How does an antibody hold a surface where oily side chains lie among charged ones? Burying hydrocarbon is favorable, but stripping water from a charge is costly unless a partner replaces it. Our target, a toxin from Alphaproteobacteria, poses this problem across a site built mainly of helices and strands.

Target: MRRLLFTPAAQADLSDIWDYSAATWGVDQADLYIDAIRDVCLALADGRRPGLPVDVRAGYRKASAGSHMIYYREGGDHLAIVRILHGRQDTGRHLA

Starting antibody Fv: VH: QVQLQQSGPRLVRPSQTLSLTCAISGDSVSSSRSGWSWIRQSPSRGLEWLGRTYYLKSWQNDYAVSVKSRITVNPDTSRNQFTLQLNSVTPEDTALYYCARSNPFFGMLNFAYWGQGTLVTVSS VL: QSALTQPASVSGSPGQSITISCTGTSSDVGGDTSVTWYQQHPDKAPKVLLSYDKKRASGVSSRFSGSKSGNTASLTISGLQAEDQADYHCSSQTDSNEIVFGGGTKLTVL

The two are predicted to dock like this:
């Protein structure tokens, strides 16, 4: 399995997602939702799930998890999660 | 609320094994959302991360290179705690030892919860 | 293994701004990992101020801000207050999954 890394921006995204989900649906649902996002990230790193190319940024790929899109790039021995954005967010602005 | 309570001896002789325990309340040591670390602090070296244990599909350990040959960090799911074993101690291992929990999601990078600290002296 | 470099001490007067640097390498601070800043008052465990380079922990004043450029992260404290007098530590994760800390900075409020 490739090493799974999260950029500072992606970690902040996850923190924000948990905070919102906990305030909206409670801690248990927030934990489950974060678990689902993590499982997709692990599947991408293991090669068990393909991603799609990102048109606005060469070298980036994406995969959905719930209402969010995971944006990542691949290194030789690692997979770096760059952002985890709600499906309606502008990818060009946030990936730039 | 997550709380970490440390226990263990405060005086250890050179060449012996330093053993400390960190009891967890408000979380589970087997939680896949948490990492469980030992960190020590001394005036000469500041804060030093020693190692961690965490559960991700199976139990995992990461250790600082400086202590990798002497350290073991083990979970104890039945008592909801984790332990530090540091073999072959010398006076340079004298420090204030903390256990710590990373953030509640992928937070093995941040230590938001700390035990109360145990000052361990290694001396004859 | 590799320690992050912080100034040993900084000082400032109430109301001023100060900045504490934390310099590492491309294998830690400059890599695909995050920097965490801690505040530590005497006889207490460190407390998280900023995570993920710049996200403030709950309850932390907006006077605390963080930034990162290249291999250097910075903590800025604006509107300095007496209670800000403490030790400040940075940390990062290396390419080999070690966590490394800076040497710590003692902030004195004059």
């Amino acid at each position: 399995m490739r090493r799974l890394l999260f950029t500072p921006a992606a970690q902040a995204d996850l923190s924000d997602i948990w905070d919102y989900s906990a305030a909206t649906w409670g801690v248990d649902q927030a934990d489950l939702y974060i678990d689902a996002i993590r499982d997709v990230c692990l599947a991408l790193a293991d090669g068990r799930r393909p991603g799609l190319p990102v048109d606005v940024r060469a070298g980036y790929r994406k995969a959905s998890a719930g209402s969010h899109m995971i944006y990542y790039r691949e290194g030789g021995d690692h997979l770096a999660i760059v952002r985890i954005l709600h499906g309606r967010q502008d990818t060009g602005r946030h990936l730039a | 609320q997550v709380q970490l309570q440390q226990s263990g001896p405060r005086l250890v002789r050179p060449s012996q094994t330093l053993s400390l325990t960190c009891a967890i309340s408000g979380d589970s040591v087997s939680s896949s959302r948490s990492g469980w670390s030992w960190i020590r602090q001394s005036p000469s070296r500041g804060l030093e991360w020693l190692g961690r244990t965490y559960y991700l599909k199976s139990w995992q350990n990461d250790y600082a290179v400086s202590v990798k040959s002497r350290i073991t960090v083990n979970p104890d799911t039945s008592r909801n705690q984790f332990t530090l074993q540091l073999n072959s101690v010398t006076p340079e291992d004298t420090a204030l030892y903390y256990c710590a929990r990373s953030n509640p999601f992928f937070g093995m990078l941040n230590f938001a919860y700390w035990g109360q600290g145990t000052l361990v002296t290694v001396s004859s | 293994q590799s320690a992050l470099t912080q100034p040993a001490s900084v000082s400032g007067s109430p109301g001023q701004s100060i900045t504490i640097s934390c310099t590492g390498t491309s294998s830690d601070v400059g890599g695909d990992t995050s920097v965490t800043w801690y505040q530590q008052h005497p006889d207490k465990a460190p407390k998280v101020l900023l995570s993920y380079d710049k996200k403030r922990a709950s309850g932390v004043s907006s006077r605390f801000s963080g930034s990162k450029s290249g291999n250097t992260a910075s903590l800025t404290i604006s509107g300095l207050q007496a209670e800000d007098q403490a030790d400040y530590h940075c940390s990062s994760q290396t390419d080999s999954n070690e966590i490394v800390f800076g040497g710590g900075t003692k902030l004195t409020v004059l």

Numbering is sequential along each chain, and binder residues are labelled heavy-chain or light-chain. Every structure here is computed, and every outcome comes from comparing modelled interfaces rather than from measurement. Each mutant is made from the best design so far, the incumbent, and judged against it.

## Mutant 1

Q: Heavy-chain Phe106 rests against target Phe6, Leu14 and Arg38. Does changing Phe106 to Arg tighten predicted binding?

A: No; predicted binding is far weaker, and the start remains the incumbent. No reliable pose emerges, so we can only infer that this arrangement accommodates a charge poorly.

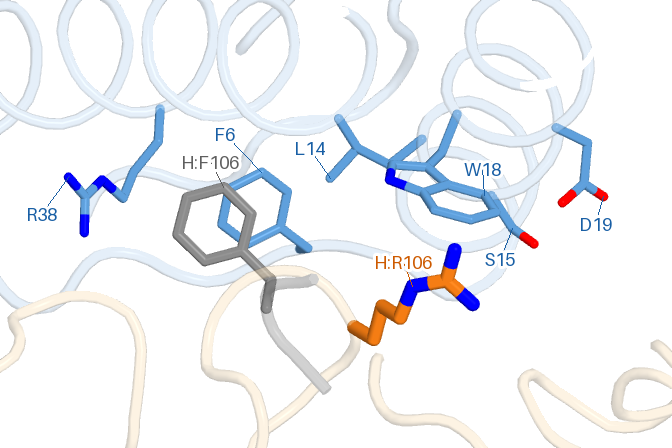
Heavy-chain Phe106 to Arg near target Phe6, Leu14 and Arg38, with the old side chain gray, the new one orange and target residues blue. Only one of the repeated predictions is pictured each time, with dashes for its possible hydrogen bonds; the discussion ignores those that don't recur across predictions.

## Mutant 2

Q: Light-chain Asn97 has no steady target contact. Is Asn97 to Tyr likely to gain or lose affinity?

A: A large gain is predicted, making this the incumbent. The tyrosine lies against target Arg3, Leu4 and Leu5 and hydrogen-bonds to the Leu4 backbone. Its broad ring probably covers a strand that asparagine could not hold.

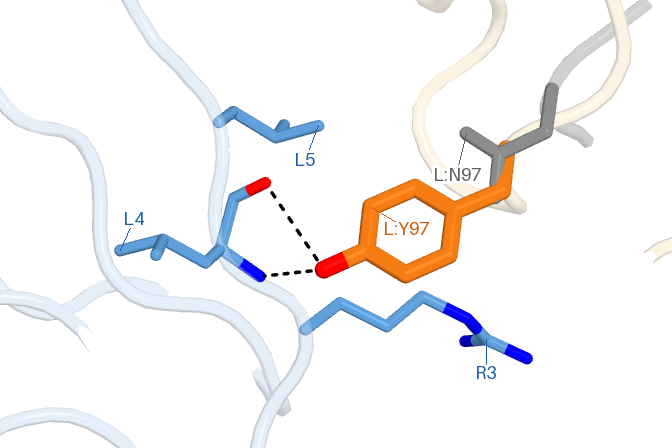
Light-chain Asn97 to Tyr beside target Arg3, Leu4 and Leu5.

## Mutant 3

Q: Heavy-chain Arg33 forms salt bridges with target Asp31 and Asp35, heavy-chain Phe105 contacts target Leu14, and light-chain Ser96 grazes target Arg3. Are Arg33 to Tyr, Phe105 to Tyr and Ser96 to Asp predicted to strengthen or weaken binding?

A: They are predicted to weaken it greatly, leaving the pose uncertain. Losing the salt bridges is a plausible cause, though no change is tested alone.

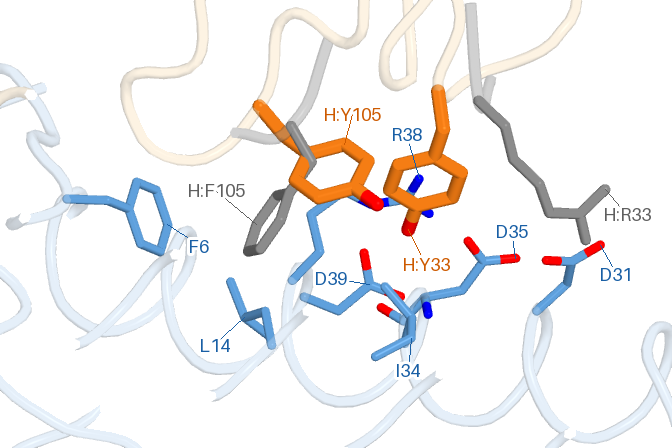
Heavy-chain Arg33 to Tyr and Phe105 to Tyr, laid onto the earlier pose, near target Leu14, Asp31 and Asp35.

## Mutant 4

Q: Heavy-chain Ser32 hydrogen-bonds through its backbone to target Arg38, heavy-chain Arg33 pairs with the target aspartates, and light-chain Tyr97 covers the strand. How do Ser32 to Gly, Arg33 to Lys and Tyr97 to Leu affect recognition?

A: Predicted recognition suffers badly, with no dependable pose. Lysine keeps the charge but lacks arginine's forked tip, and leucine has neither ring nor hydroxyl; either might matter, as might glycine's flexibility.

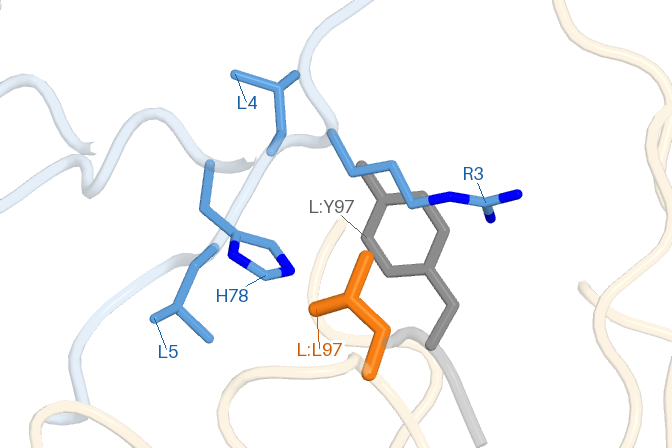
Light-chain Tyr97 to Leu near target Arg3, Leu4, Leu5 and His78.

## Mutant 5

Q: Heavy-chain Phe105 and Phe106 both contact target Leu14, the latter also Phe6, while light-chain Ile99 has no steady partner. Would a mutant with Phe105 to Ile, Phe106 to Leu and Ile99 to Pro outcompete the incumbent?

A: No, it is predicted to lose heavily. In a shifted pose, the isoleucine meets target Phe6 and Arg38, and the leucine meets target Leu14 and Ile34. Oily contact alone seems insufficient, though the proline could also distort its loop.

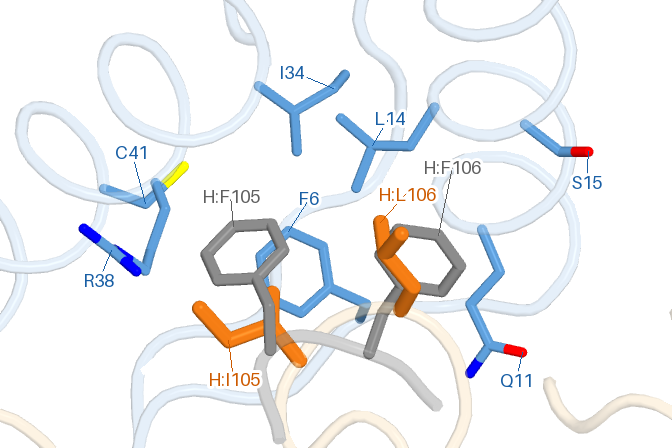
Heavy-chain Phe105 to Ile and Phe106 to Leu near target Phe6, Leu14, Ile34 and Arg38.

## Mutant 6

Q: Heavy-chain Leu56 leans on target Arg38 and Leu42, heavy-chain Phe105 on target Leu14, and light-chain Ser34 contacts target Pro8 and Gln11. Do Leu56 to Val, Phe105 to Asp and Ser34 to Asn tighten predicted binding?

A: No; predicted binding is much weaker. The pose moves, the aspartate pairs with target Arg38, and the asparagine adds a hydrogen bond to target Pro8, but the valine only brushes target Leu42. The polar gains apparently fail to repay the lost packing.

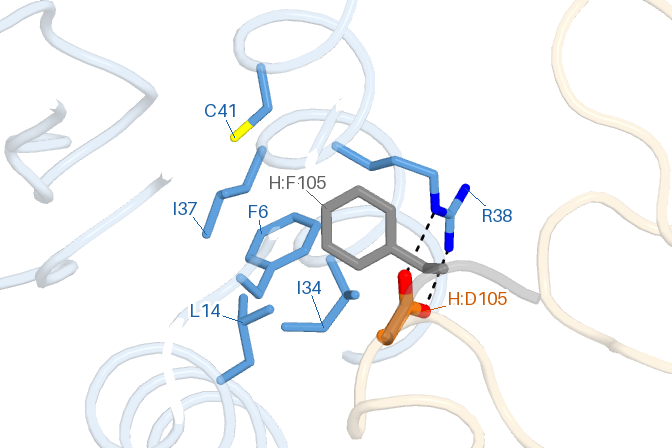
Heavy-chain Phe105 to Asp near target Phe6, Leu14 and Arg38.

## Mutant 7

Q: Heavy-chain Arg33 bridges the target aspartates, light-chain Asp32 contacts target Leu5, Arg73, His78 and Ala80, and light-chain Asp53 meets target Pro8. Are Arg33 to Tyr, Asp32 to Glu and Asp53 to Leu likely to gain or lose affinity?

A: A large loss is expected, and no trustworthy pose explains it. Every mutant replacing heavy-chain Arg33 so far fares badly, which suggests its salt bridges matter without proving it.

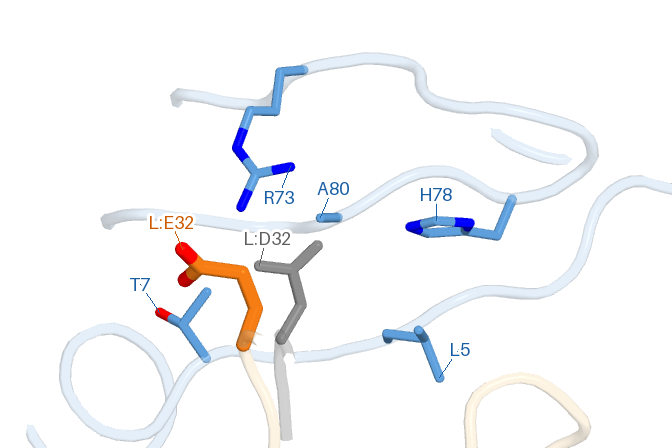
Light-chain Asp32 to Glu, laid onto the earlier pose, near target Leu5, Arg73, His78 and Ala80.

## Mutant 8

Q: Heavy-chain Ser32 and Leu56 both contact target Arg38, the latter also Leu42, and light-chain Tyr97 holds the strand. Are Ser32 to Asp, Leu56 to Asp and Tyr97 to Pro predicted to strengthen or weaken binding?

A: They are predicted to weaken it severely, and the binder finds no settled placement. Acids near an arginine sound attractive, but sacrificing two packing side chains probably outweighs any attraction.

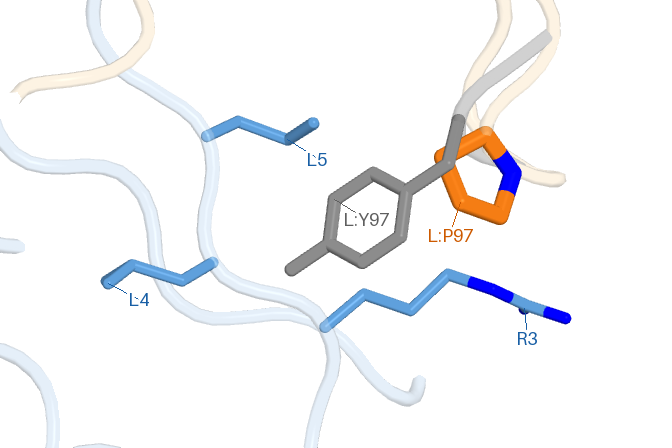
Light-chain Tyr97 to Pro, laid onto the earlier pose, beside target Arg3, Leu4 and Leu5.

## Mutant 9

Q: Heavy-chain Leu56 sits against target Arg38 and Leu42. What does Leu56 to Phe do to recognition?

A: Predicted recognition suffers. The ring touches the same two residues, while heavy-chain Phe105 loses target Leu14. The extra bulk may disturb packing elsewhere.

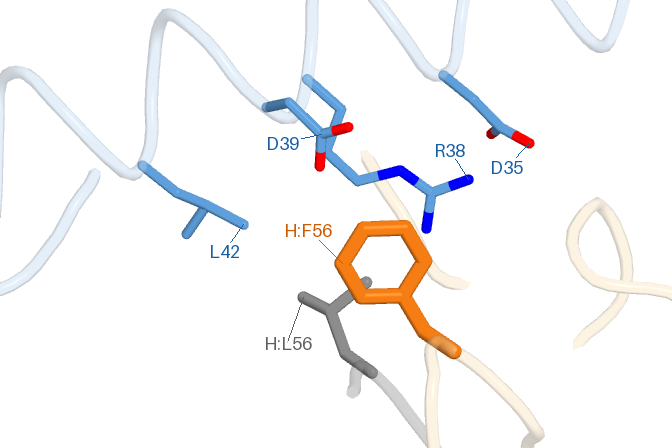
Heavy-chain Leu56 to Phe near target Arg38 and Leu42.

## Mutant 10

Q: With light-chain Tyr97 present, heavy-chain Phe106 contacts target Phe6 and Leu14. Would Phe106 to Arg outcompete this incumbent?

A: No, it is expected to lose. The arginine lies against target Leu14 and Trp18 but gives up Phe6, seemingly a poor trade in this pose.

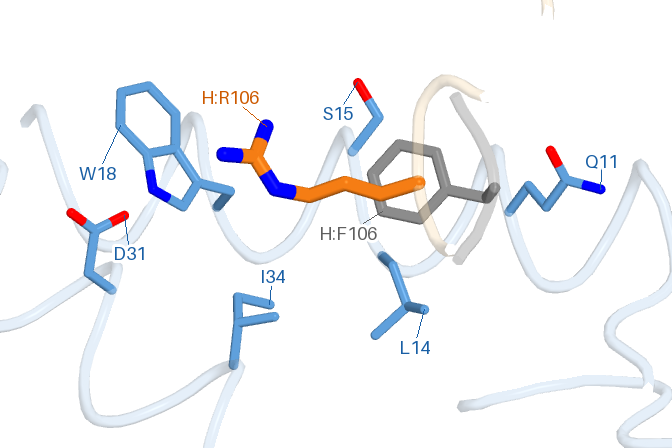
Heavy-chain Phe106 to Arg, with the old binder laid onto the new pose, near target Leu14 and Trp18.

## Mutant 11

Q: Return to heavy-chain Leu56, against target Arg38 and Leu42. Does Leu56 to Val alone tighten predicted binding?

A: No; predicted binding is weaker. Valine loses target Arg38 and scarcely reaches Leu42. Since phenylalanine also falls short, leucine's length and shape probably suit this spot.

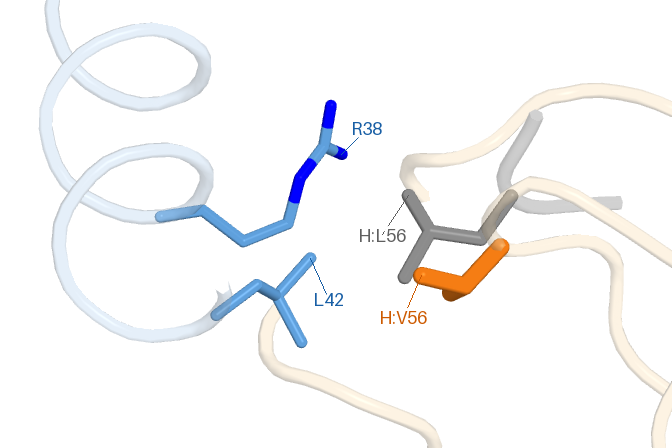
Heavy-chain Leu56 to Val beside target Arg38 and Leu42.

## Mutant 12

Q: Heavy-chain Lys57 grazes target Asp39, while heavy-chain Gln60 and Ala112 lack steady contacts. Are Lys57 to Gly, Gln60 to Tyr and Ala112 to Asp likely to gain or lose affinity?

A: A gain is predicted, and all three changes enter the incumbent. The pose shifts, the tyrosine settles against target Arg3, the glycine brushes target Met1 and Leu42, and the aspartate finds no steady partner. Aromatic rings suit arginine's flat tip, but that contact cannot take sole credit.

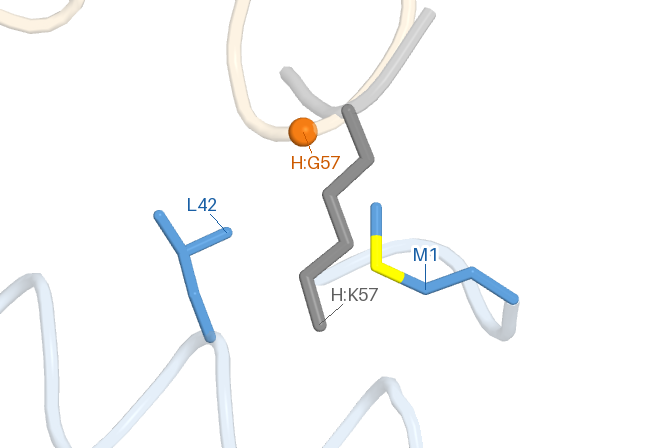
Heavy-chain Lys57 to Gly, with the old binder laid onto the new pose, near target Met1 and Leu42.

## Mutant 13

Q: Heavy-chain Phe106 now contacts target Leu14, Ser15, Trp18 and Ile34; heavy-chain Leu109 has no steady contact. Are Phe106 to Arg and Leu109 to Gly predicted to strengthen or weaken binding?

A: They are predicted to strengthen it, and both carry forward. The arginine keeps target Leu14, Ser15 and Trp18, while the backbones of heavy-chain Gly107 and Met108 gain hydrogen bonds to target Gln11. Unlike before, the arginine has no contact with target Phe6 to forfeit, and the glycine may let the loop relax. Either could explain the reversal.

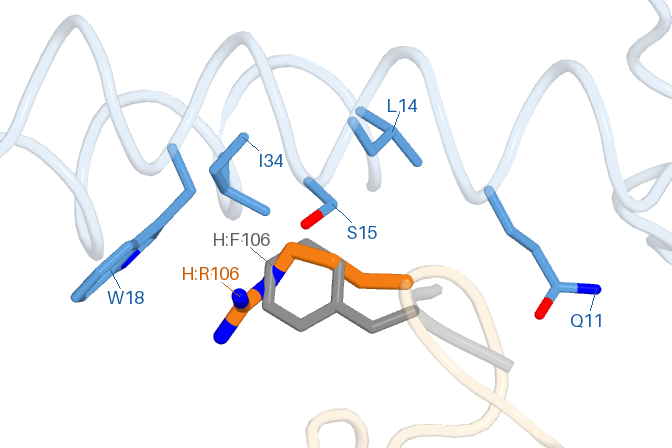
Heavy-chain Phe106 to Arg near target Gln11, Leu14, Ser15 and Trp18.

## Mutant 14

Q: Heavy-chain Phe105 now meets target Phe6, Leu14, Ile34 and Arg38; heavy-chain Ser34 and light-chain Asp53 have no steady partners. How do Phe105 to Val, Ser34 to Gly and Asp53 to Asn affect recognition?

A: Predicted recognition improves, giving a new incumbent. Valine keeps those contacts except target Ile34, and the other two positions remain unengaged. Heavy-chain Arg33 no longer crowds target Arg38, so reduced charge repulsion may contribute.

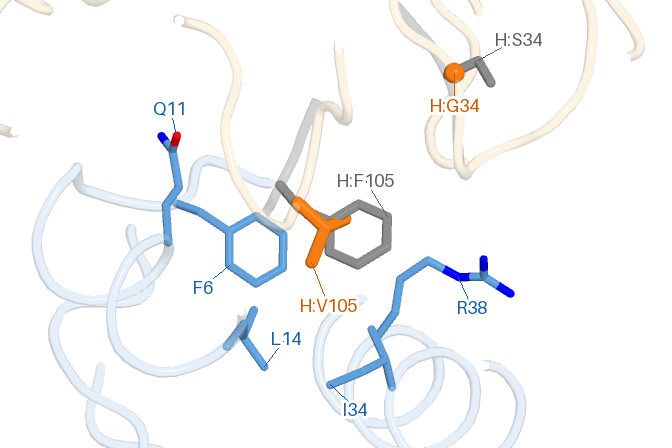
Heavy-chain Phe105 to Val and Ser34 to Gly near target Phe6, Leu14, Ile34 and Arg38.

## Mutant 15

Q: Heavy-chain Tyr54 hydrogen-bonds to target Arg3, and heavy-chain Tyr60 lies against it. Would Tyr54 to Arg with Tyr60 to Pro outcompete the incumbent?

A: No, it is predicted to lose by far, with no convincing pose. Removing both rings and placing a positive charge near target Arg3 probably spoils that site.

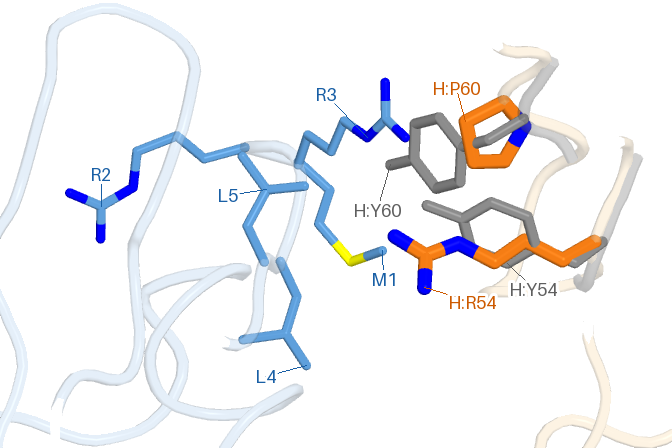
Heavy-chain Tyr54 to Arg and Tyr60 to Pro, laid onto the earlier pose, near target Met1 through Leu5.

## Mutant 16

Q: Heavy-chain Pro104 grazes target Phe6, heavy-chain Arg106 rests on target Leu14, Trp18 and Ile34, and light-chain Asp32 brushes target Pro8 and Ala9. Do Pro104 to Gly, Arg106 to Tyr and Asp32 to Phe tighten predicted binding?

A: No; predicted binding is far weaker. The tyrosine reaches target Phe6, Leu14, Ile34 and Arg38, and the phenylalanine target Thr7, His78 and Ala80. But the pose shifts, separating heavy-chain Arg33 from target Asp31 and breaking the bond from heavy-chain Tyr54 to target Arg3. Those losses may outweigh the new packing.

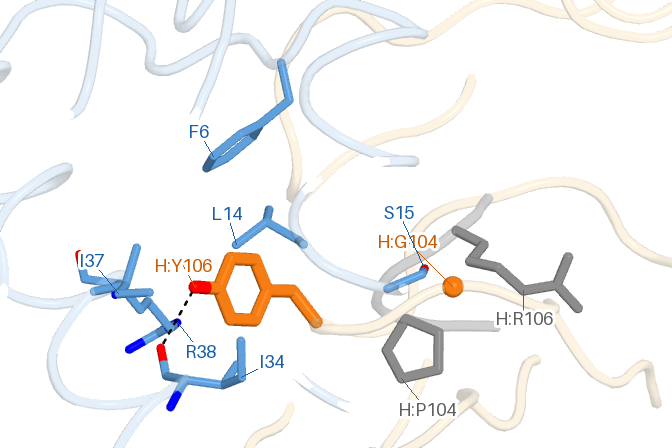
Heavy-chain Arg106 to Tyr and Pro104 to Gly, with the old binder laid onto the new pose, near target Phe6, Leu14, Ile34 and Arg38.

## What the target wants

Mutant 14 is the best overall, with predicted binding far better than the start's.

Its sequence: VH: QVQLQQSGPRLVRPSQTLSLTCAISGDSVSSSRGGWSWIRQSPSRGLEWLGRTYYLGSWYNDYAVSVKSRITVNPDTSRNQFTLQLNSVTPEDTALYYCARSNPVRGMGNFDYWGQGTLVTVSS VL: QSALTQPASVSGSPGQSITISCTGTSSDVGGDTSVTWYQQHPDKAPKVLLSYNKKRASGVSSRFSGSKSGNTASLTISGLQAEDQADYHCSSQTDSYEIVFGGGTKLTVL

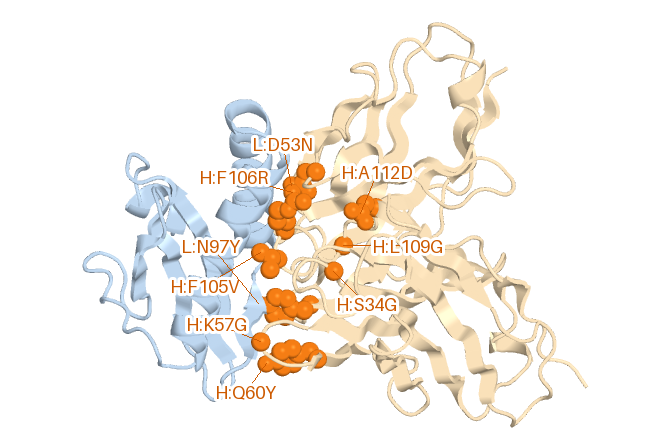
The final complex, with the target pale blue, the binder pale orange and side chains that differ from the start as orange spheres.

The predictions favor tyrosines along the target's first strand. Light-chain Tyr97, the only gain traced to a single change, ends up against target Leu5, while heavy-chain Tyr54 and Tyr60 join acidic heavy-chain Asp62 around target Arg3.

On the helices, they favor moderately sized hydrophobic side chains: heavy-chain Leu56 against target Arg38, and heavy-chain Val105 between target Phe6, Leu14 and Arg38. Heavy-chain Arg106 fits beside target Trp18, but is favored only in the shifted pose, together with heavy-chain Gly109.

The favored design also matches target acids with bases, pairing heavy-chain Arg33 with target Asp31 and Asp35, and light-chain Lys55 with target Asp16 and Asp19. Target Gln11 hydrogen-bonds with light-chain Gln93 and the heavy-chain Met108 backbone.

The predictions argue against resizing heavy-chain Leu56. With less certainty, because those changes come in groups, they also discourage replacing heavy-chain Arg33, putting acids at hydrophobic contacts, or exchanging the contacting tyrosines for proline.